The starting design is an 86-residue minibinder modelled against the UPF0102 protein SAMN06273572_101773 from Rhodobacterales. It sits with its opening loop against a target helix, its fifth strand along the neighbouring surface, and its own helix beside a target loop.

Target sequence: MSQNPRQLDFLPELTAPTDSASHAHAARPPAKSARQRRGAIAYETGHLAEEAALQAYLARGARLLHQRYRVREGEIDLIFWLNEQIVFCEVKSRRTIDEAAHSITPRQWQRLERAANRYMMENNVGATTDMRFDAVLMDRTGQMQVVENAHLFLR

Starting design: MELSDYFPGAEVERVELIEQVGDIELEAARVKNDKGKIFNVLYLKDLKEGGYTPMTRVNIMEDTPENRELFKEKVEKRVKEFKALQ

Predicted complex (target, then binder):
Amino acid sequence: MSQNPRQLDFLPELTAPTDSASHAHAARPPAKSARQRRGAIAYETGHLAEEAALQAYLARGARLLHQRYRVREGEIDLIFWLNEQIVFCEVKSRRTIDEAAHSITPRQWQRLERAANRYMMENNVGATTDMRFDAVLMDRTGQMQVVENAHLFLR
Amino acid sequence: MELSDYFPGAEVERVELIEQVGDIELEAARVKNDKGKIFNVLYLKDLKEGGYTPMTRVNIMEDTPENRELFKEKVEKRVKEFKALQ
């Protein structure tokens, strides 16, 4: 009956990988001029862009399942539970949104898909769970565009 | 590119065509991972886009007695959604 929240709560080990990456302190700056400061920080490093993307999904009601999932097959920046789906998210920060969009090559999509398949096979995420691939595109000012099902639209 | 290229280190044991509309195929596969667990995988294959482009509706479900009926139900649902793609 209650599928999605119980499935995520049923699989707590999904949030405790041996990966040394930690979200605990996230380096979240104070809220003064937060949008502009967050944007500038995200432009300067990929980790900060990834944190901005994380906060955007949390604000939409997502639950973080994994951050920086790394396997031999590839990497996934962020993995969420949102709207009854597992969402595999790639974050790209470039000078413009268009440059970020074009930076996700077919080869990178393939590596993302390989890593996602491994994630699904190793992390019993529920028998009927659908999966999708999103991209978060950021420009040098920290403006953000979320593209849902991005491998259909950005390939 | 073949389905096995999306499951490195695993063995694709069987592929079954479920339904086809134009150049899009709904297929099911059995995939055995390197730990011997078997999964049923349901996916769309776009023959026009190079024949091996992964699709957004991939479902991966461990093959257990509990899951077999659920997988059948998912297949039936996907067939309905797939036929609406025209």

In the binder's opening loop, Y6 rests on target Q110 and E113, F7 on target N117 and M121, and P8 on target E73 and R114. Binder F39 also meets target M121, while binder I60 lies against target N117 and M120. From the binder's helix, K74 and R78 form salt bridges with target D130. All structures and binding effects here are computed predictions, not measurements.

Each round edits the working design, meaning the best one so far.

Round 1. What does Y6R/F7S/K74H do to binding?

Prediction: It impairs binding severely, and the start remains the working design. The variant has no reliable placement on the target. The edits remove the aromatic rings that lay along the target helix and the lysine paired with target D130. Any of these losses could matter.

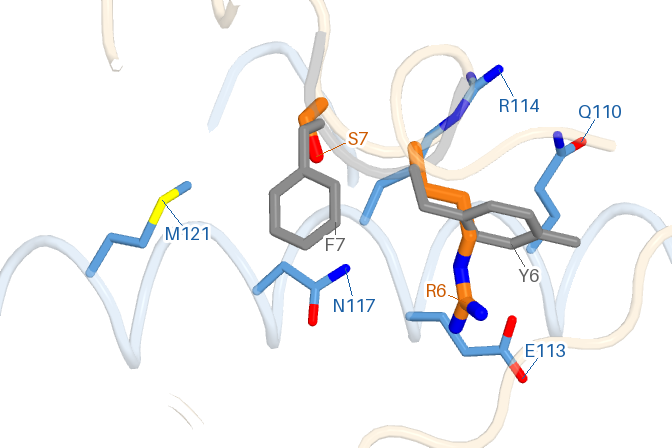
Y6R and F7S overlaid on the earlier pose near target Q110, E113, N117 and M121, with old side chains gray, new ones orange and target residues blue. These views use one predicted model apiece and draw its polar contacts as dashes; some don't hold up in repeat predictions, and the text doesn't count them.

Round 2. Does Y6R/F39I/L70R strengthen or weaken the complex?

Prediction: It weakens it greatly, and the edits are dropped. Binder Y6 and F39 had rested on the target helix, while binder L70 only grazed target A127 and T128. No convincing pose remains. Lost aromatic packing is a plausible cause, though no single edit can be blamed.

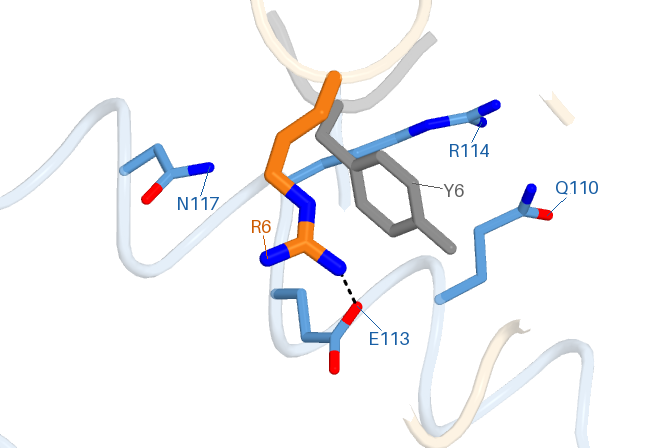
Y6R beside target Q110, E113, R114 and N117.

Round 3. Is A10S/E27Q/V58K enhancing, neutral or detrimental for affinity?

Prediction: Strongly detrimental, so the working design stands. Of the edited positions, only V58 had a steady contact, against target M131. A charged lysine may suit that nonpolar neighbour poorly, but the variant's placement is too uncertain to tell.

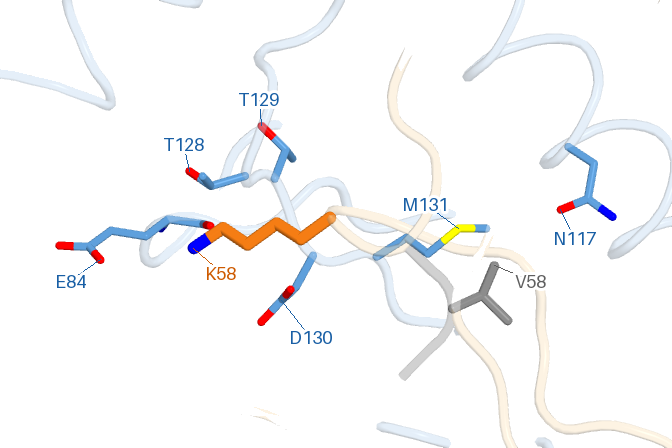
V58K overlaid on the earlier pose near target T129, D130 and M131.

Round 4. Would you expect M1S/V31W/T53D to destabilise the complex?

Prediction: Yes, it is likely much less stable, and the edits are set aside. Binder M1 had leaned on target Q110, binder V31 had brushed target M121, and binder T53 had no regular partner. Tryptophan may be too bulky a replacement for valine, although there is no dependable pose to check.

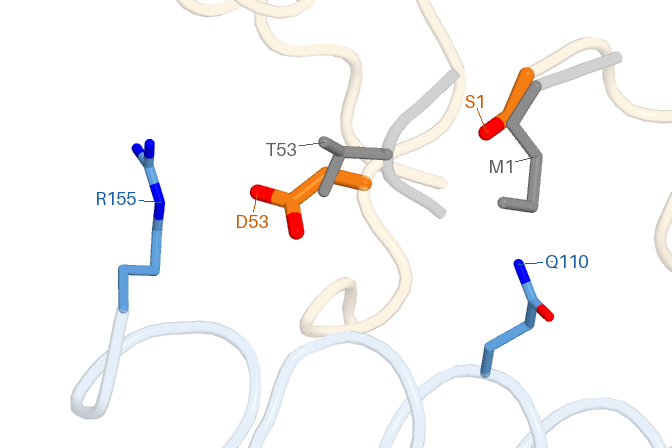
T53D and M1S, shown with target Q110 and R155.

Round 5. If the binder carried Y52Q, would its binding get stronger?

Prediction: No, it would weaken instead, so the start is retained. Binder Y52 sits in a loop with no lasting target contact, yet the variant cannot be placed with confidence. The contacts do not explain this result.

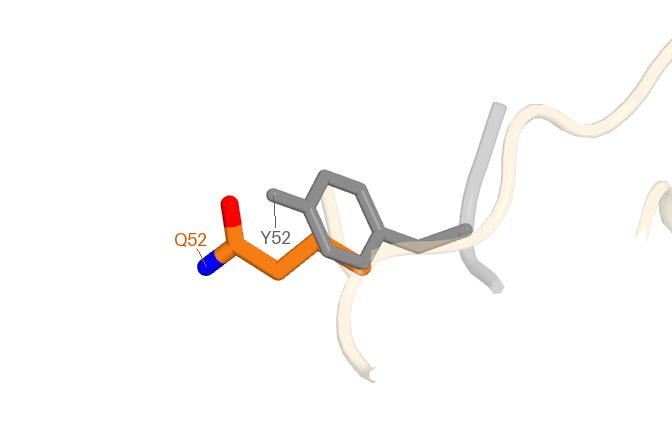
Y52Q overlaid on the earlier pose, with no target residue close enough to draw.

Round 6. Is D46N/Y52Q/R57F an upgrade over the working design?

Prediction: Yes, a large upgrade, and all three edits are carried forward. None of the old residues touched the target steadily. Now F57, on the fifth strand, nestles against target E113, N117 and M131 and makes a backbone hydrogen bond to that glutamate. Binder Q52 just grazes target P106, and binder N46 still has no partner.

The pose shifts too. Binder V58 trades packing on target M131 for a backbone-to-backbone hydrogen bond with it, and binder T56 gains a hydrogen bond to target E113. Target R114 loses its bond to binder D5 but picks up packing from binder Y6. A phenyl ring suits the nonpolar methionine, making R57F an appealing explanation, but it is not tested alone.

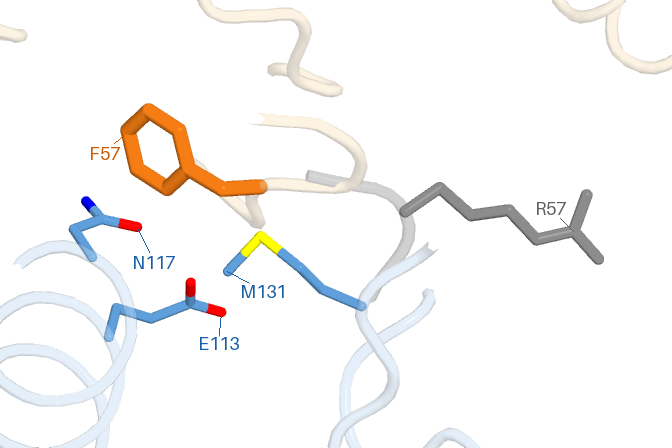
R57F among target E113, N117 and M131, with the old binder overlaid on the new pose.

Round 7. What does N46L do to binding?

Prediction: It enhances binding, and L46 joins the working design. The asparagine on the fourth strand had no steady contact, whereas leucine lies against target R155. Binder D23 gains a salt bridge to that arginine, binder K48 packs against it, and binder N33 reaches target M121. Arginine has a hydrocarbon stem beneath its charged tip, so it may welcome both a nonpolar neighbour and an acidic one.

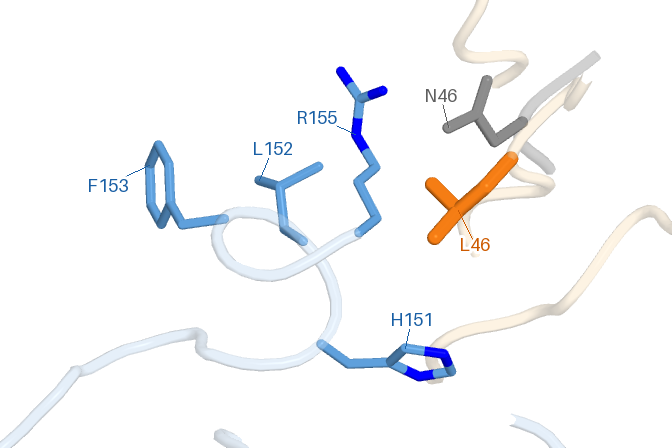
N46L beside target H151, L152, F153 and R155.

Round 8. Does L46N/T56S/V58Q strengthen or weaken the complex?

Prediction: It weakens it sharply, and nothing is kept. Restoring asparagine undoes the leucine's packing on target R155, which probably explains part of the drop. Binder S56 only skims target E113 and H151, where threonine supplied a hydrogen bond and packing. Binder Q58 retains the backbone bond to target M131.

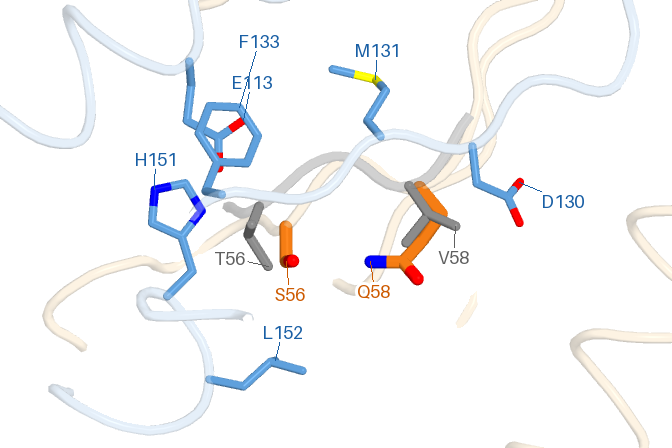
T56S and V58Q near target E113, M131, H151 and L152.

Round 9. How would you classify D5W/V31Y/P54T: enhancing, neutral or detrimental?

Prediction: Highly detrimental, leaving the working design unchanged. The original residues made only glancing contacts: D5 with target Q110 and R114, V31 with target M121, and P54 with target H151. Such light touches do not explain why the variant lacks a credible pose, though added bulk or an altered loop shape might.

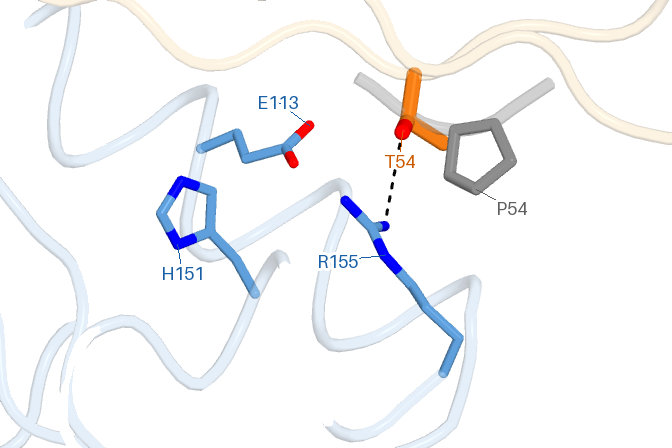
P54T with target E113, H151 and R155.

Round 10. Would you expect I60R to destabilise the complex?

Prediction: Yes, likely by a wide margin, so I60 stays. The isoleucine fits against target N117, M120 and M131, while arginine lies against target M120 and M121 instead. Binder N33 and F39 lose their hold on target M121, and binder P8 leaves target E73. This methionine-rich patch seems to suit a compact hydrophobic side chain better than a long, charged one.

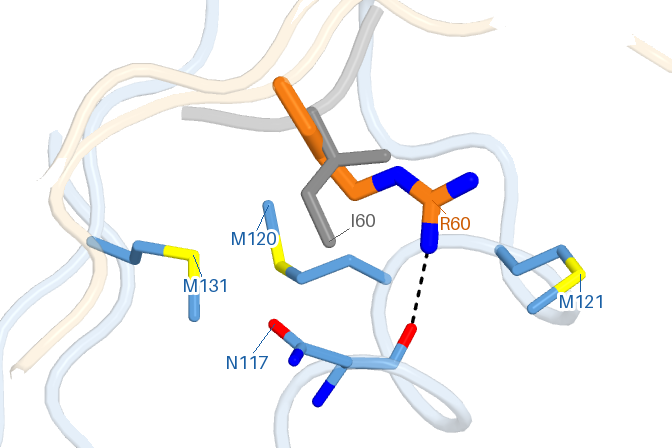
I60R among target N117, M120, M121 and M131.

Round 11. If the binder carried F39V, would it bind more strongly?

Prediction: No, it would bind far more weakly, and F39 is retained. The ring reaches from the fourth strand to target M121, and with valine no trustworthy pose emerges. The smaller side chain may fall short of the methionine or leave a gap in the binder's own packing.

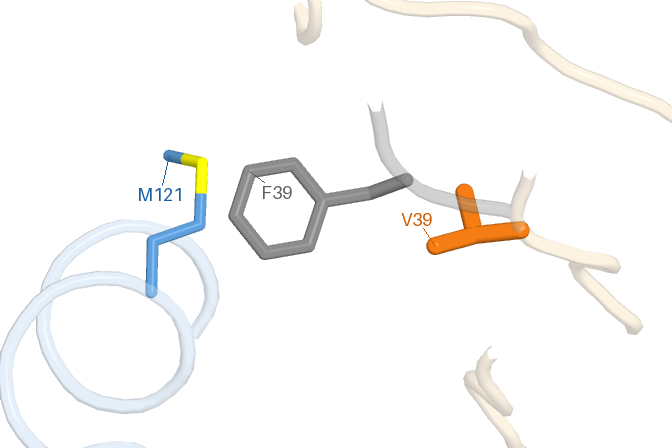
F39V beside target M121.

Round 12. Is K74E an upgrade for binding?

Prediction: No, it is a steep downgrade and is discarded. The lysine packs against target T128 and D130, hydrogen bonding to the backbone of the first and forming a salt bridge with the second. The variant has no well-defined pose, plausibly because glutamate cannot donate that hydrogen bond and would repel the aspartate.

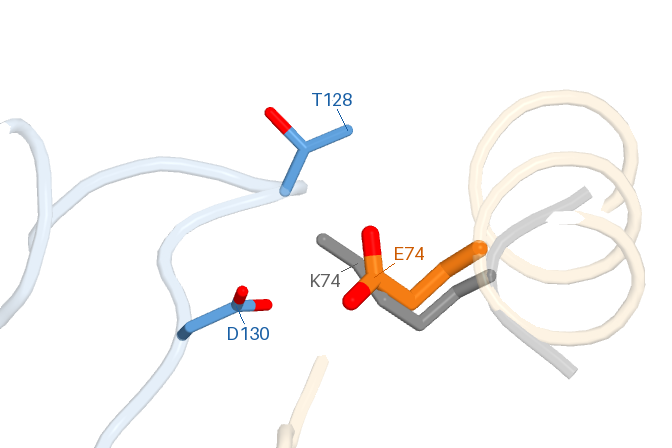
K74E beside target T128 and D130.

Round 13. What does V31Y do to binding on its own?

Prediction: It impairs binding badly, so V31 stays. This third-strand valine makes only faint contact with target M121, yet tyrosine leaves the binder without a clear placement. Crowding is a reasonable guess, and it fits the large rings tried here in rounds 4 and 9.

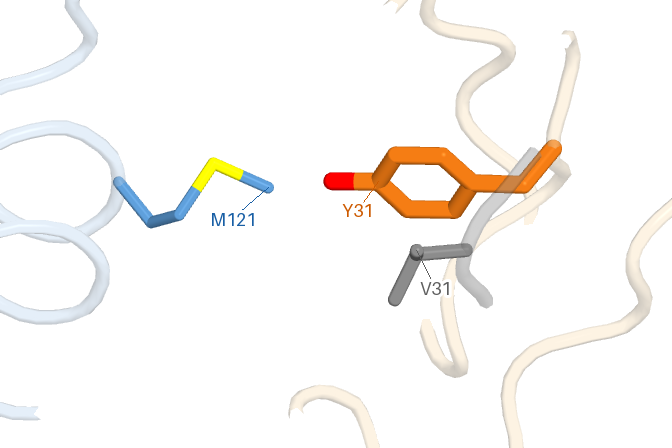
V31Y beside target M121.

Round 14. Does N33S strengthen or weaken the complex?

Prediction: It does neither to any clear degree, and the working design keeps N33. Asparagine, also on the third strand, rests against target M121, and serine gives up that contact. Apparently some contacts with this methionine contribute little.

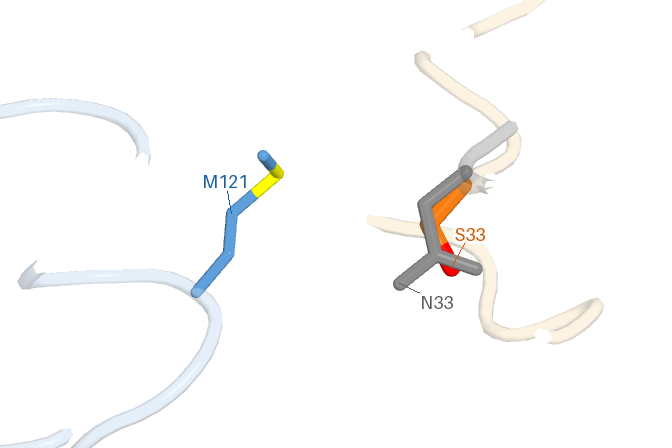
N33S beside target M121.

Round 15. Is D5H/F39H/K74R enhancing, neutral or detrimental for affinity?

Prediction: Detrimental, and the edits are left behind. Binder H5 is as peripheral as the aspartate was, and binder H39 still meets target M121. Binder R74 preserves the salt bridge to target D130 but loses lysine's packing and its hydrogen bond to target T128. Binder K48 also slips off target R155. Charge alone may not replace the lysine's fit, though the other edits could share the blame.

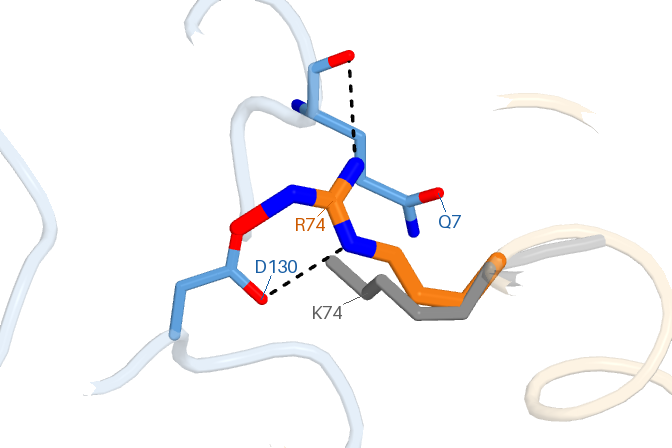
K74R near target Q7 and D130, with the old binder overlaid on the new pose.

Round 16. Would you expect N59I/I60V/N67S to destabilise the complex?

Prediction: Yes, it is likely far less stable, so the working design holds. Binder N59 had hydrogen bonded to the backbone of target A127 and T129, which an isoleucine side chain cannot do. I60V trims the side chain facing target M120 and M131, while binder N67 had only brushed target A127. Lost bonding and looser packing are both possible causes, but the variant yields no reliable pose.

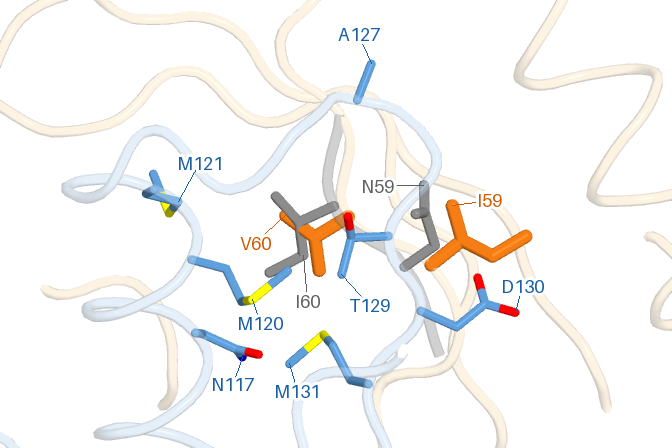
I60V and N59I overlaid on the earlier pose near target M120, A127, T129 and M131.

Round 17. If the binder carried M1E/D5S/K74D, would its binding get stronger?

Prediction: No, it would weaken greatly, and the edits are not adopted. Binder D74 puts a negative charge near target D130 in place of a salt bridge, echoing round 12. Binder residue 1 swaps light contact with target P106 and Q110 for a brush with target R155, which loses its contacts with binder D23 and K48. Binder S5 gains hydrogen bonds to target Q110 and R114, but these apparently cannot compensate.

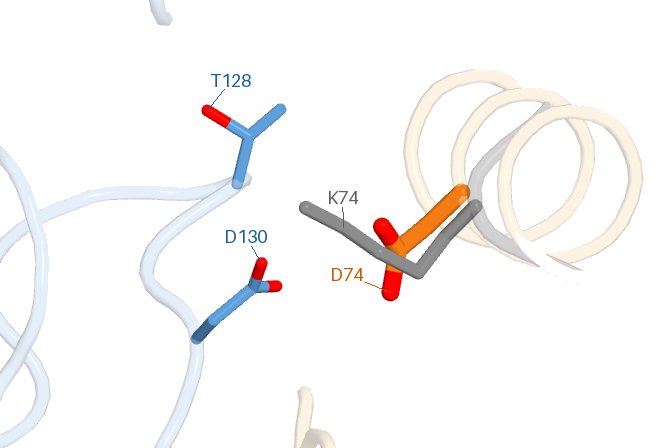
K74D beside target T128 and D130.

The best design overall is the one from round 7. It carries D46L/Y52Q/R57F relative to the start, is predicted to bind far better, and has a confidently modelled interface.

Final design: MELSDYFPGAEVERVELIEQVGDIELEAARVKNDKGKIFNVLYLKLLKEGGQTPMTFVNIMEDTPENRELFKEKVEKRVKEFKALQ

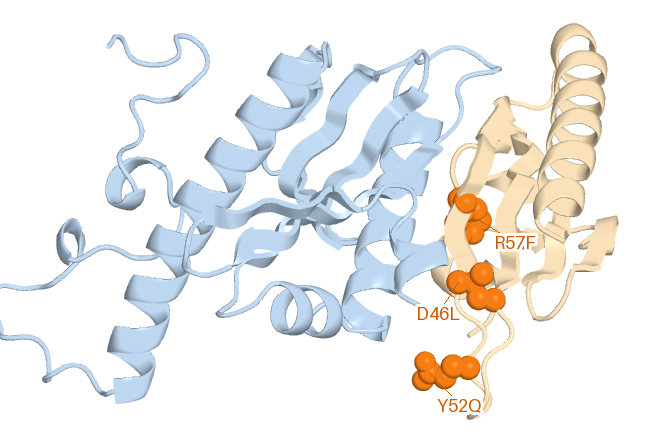
The whole final complex, with the target pale blue, the binder pale orange and side chains that differ from the start as orange spheres.

So what does this target want from a binder? The predictions favor aromatic and nonpolar cover for the target helix from Q110 to M121 and for nearby target M131. Binder Y6, F7, F39, F57 and I60 supply it, with single edits supporting a ring at 39 and a hydrophobic side chain at 60. The binder's fifth strand adds hydrogen bonds through T56, N59 and the backbone of V58, although their separate worth is untested.

Around that core, the predictions favor matched charges backed by packing. Target D130 pairs with binder K74 and R78, with the lysine also bonding to the backbone of target T128. Target R155 takes a leucine at binder position 46, with acidic binder D23 alongside.

The same predictions argue against an acid at binder position 74, arginine at 60, a small side chain at 39 and a bulky ring at 31.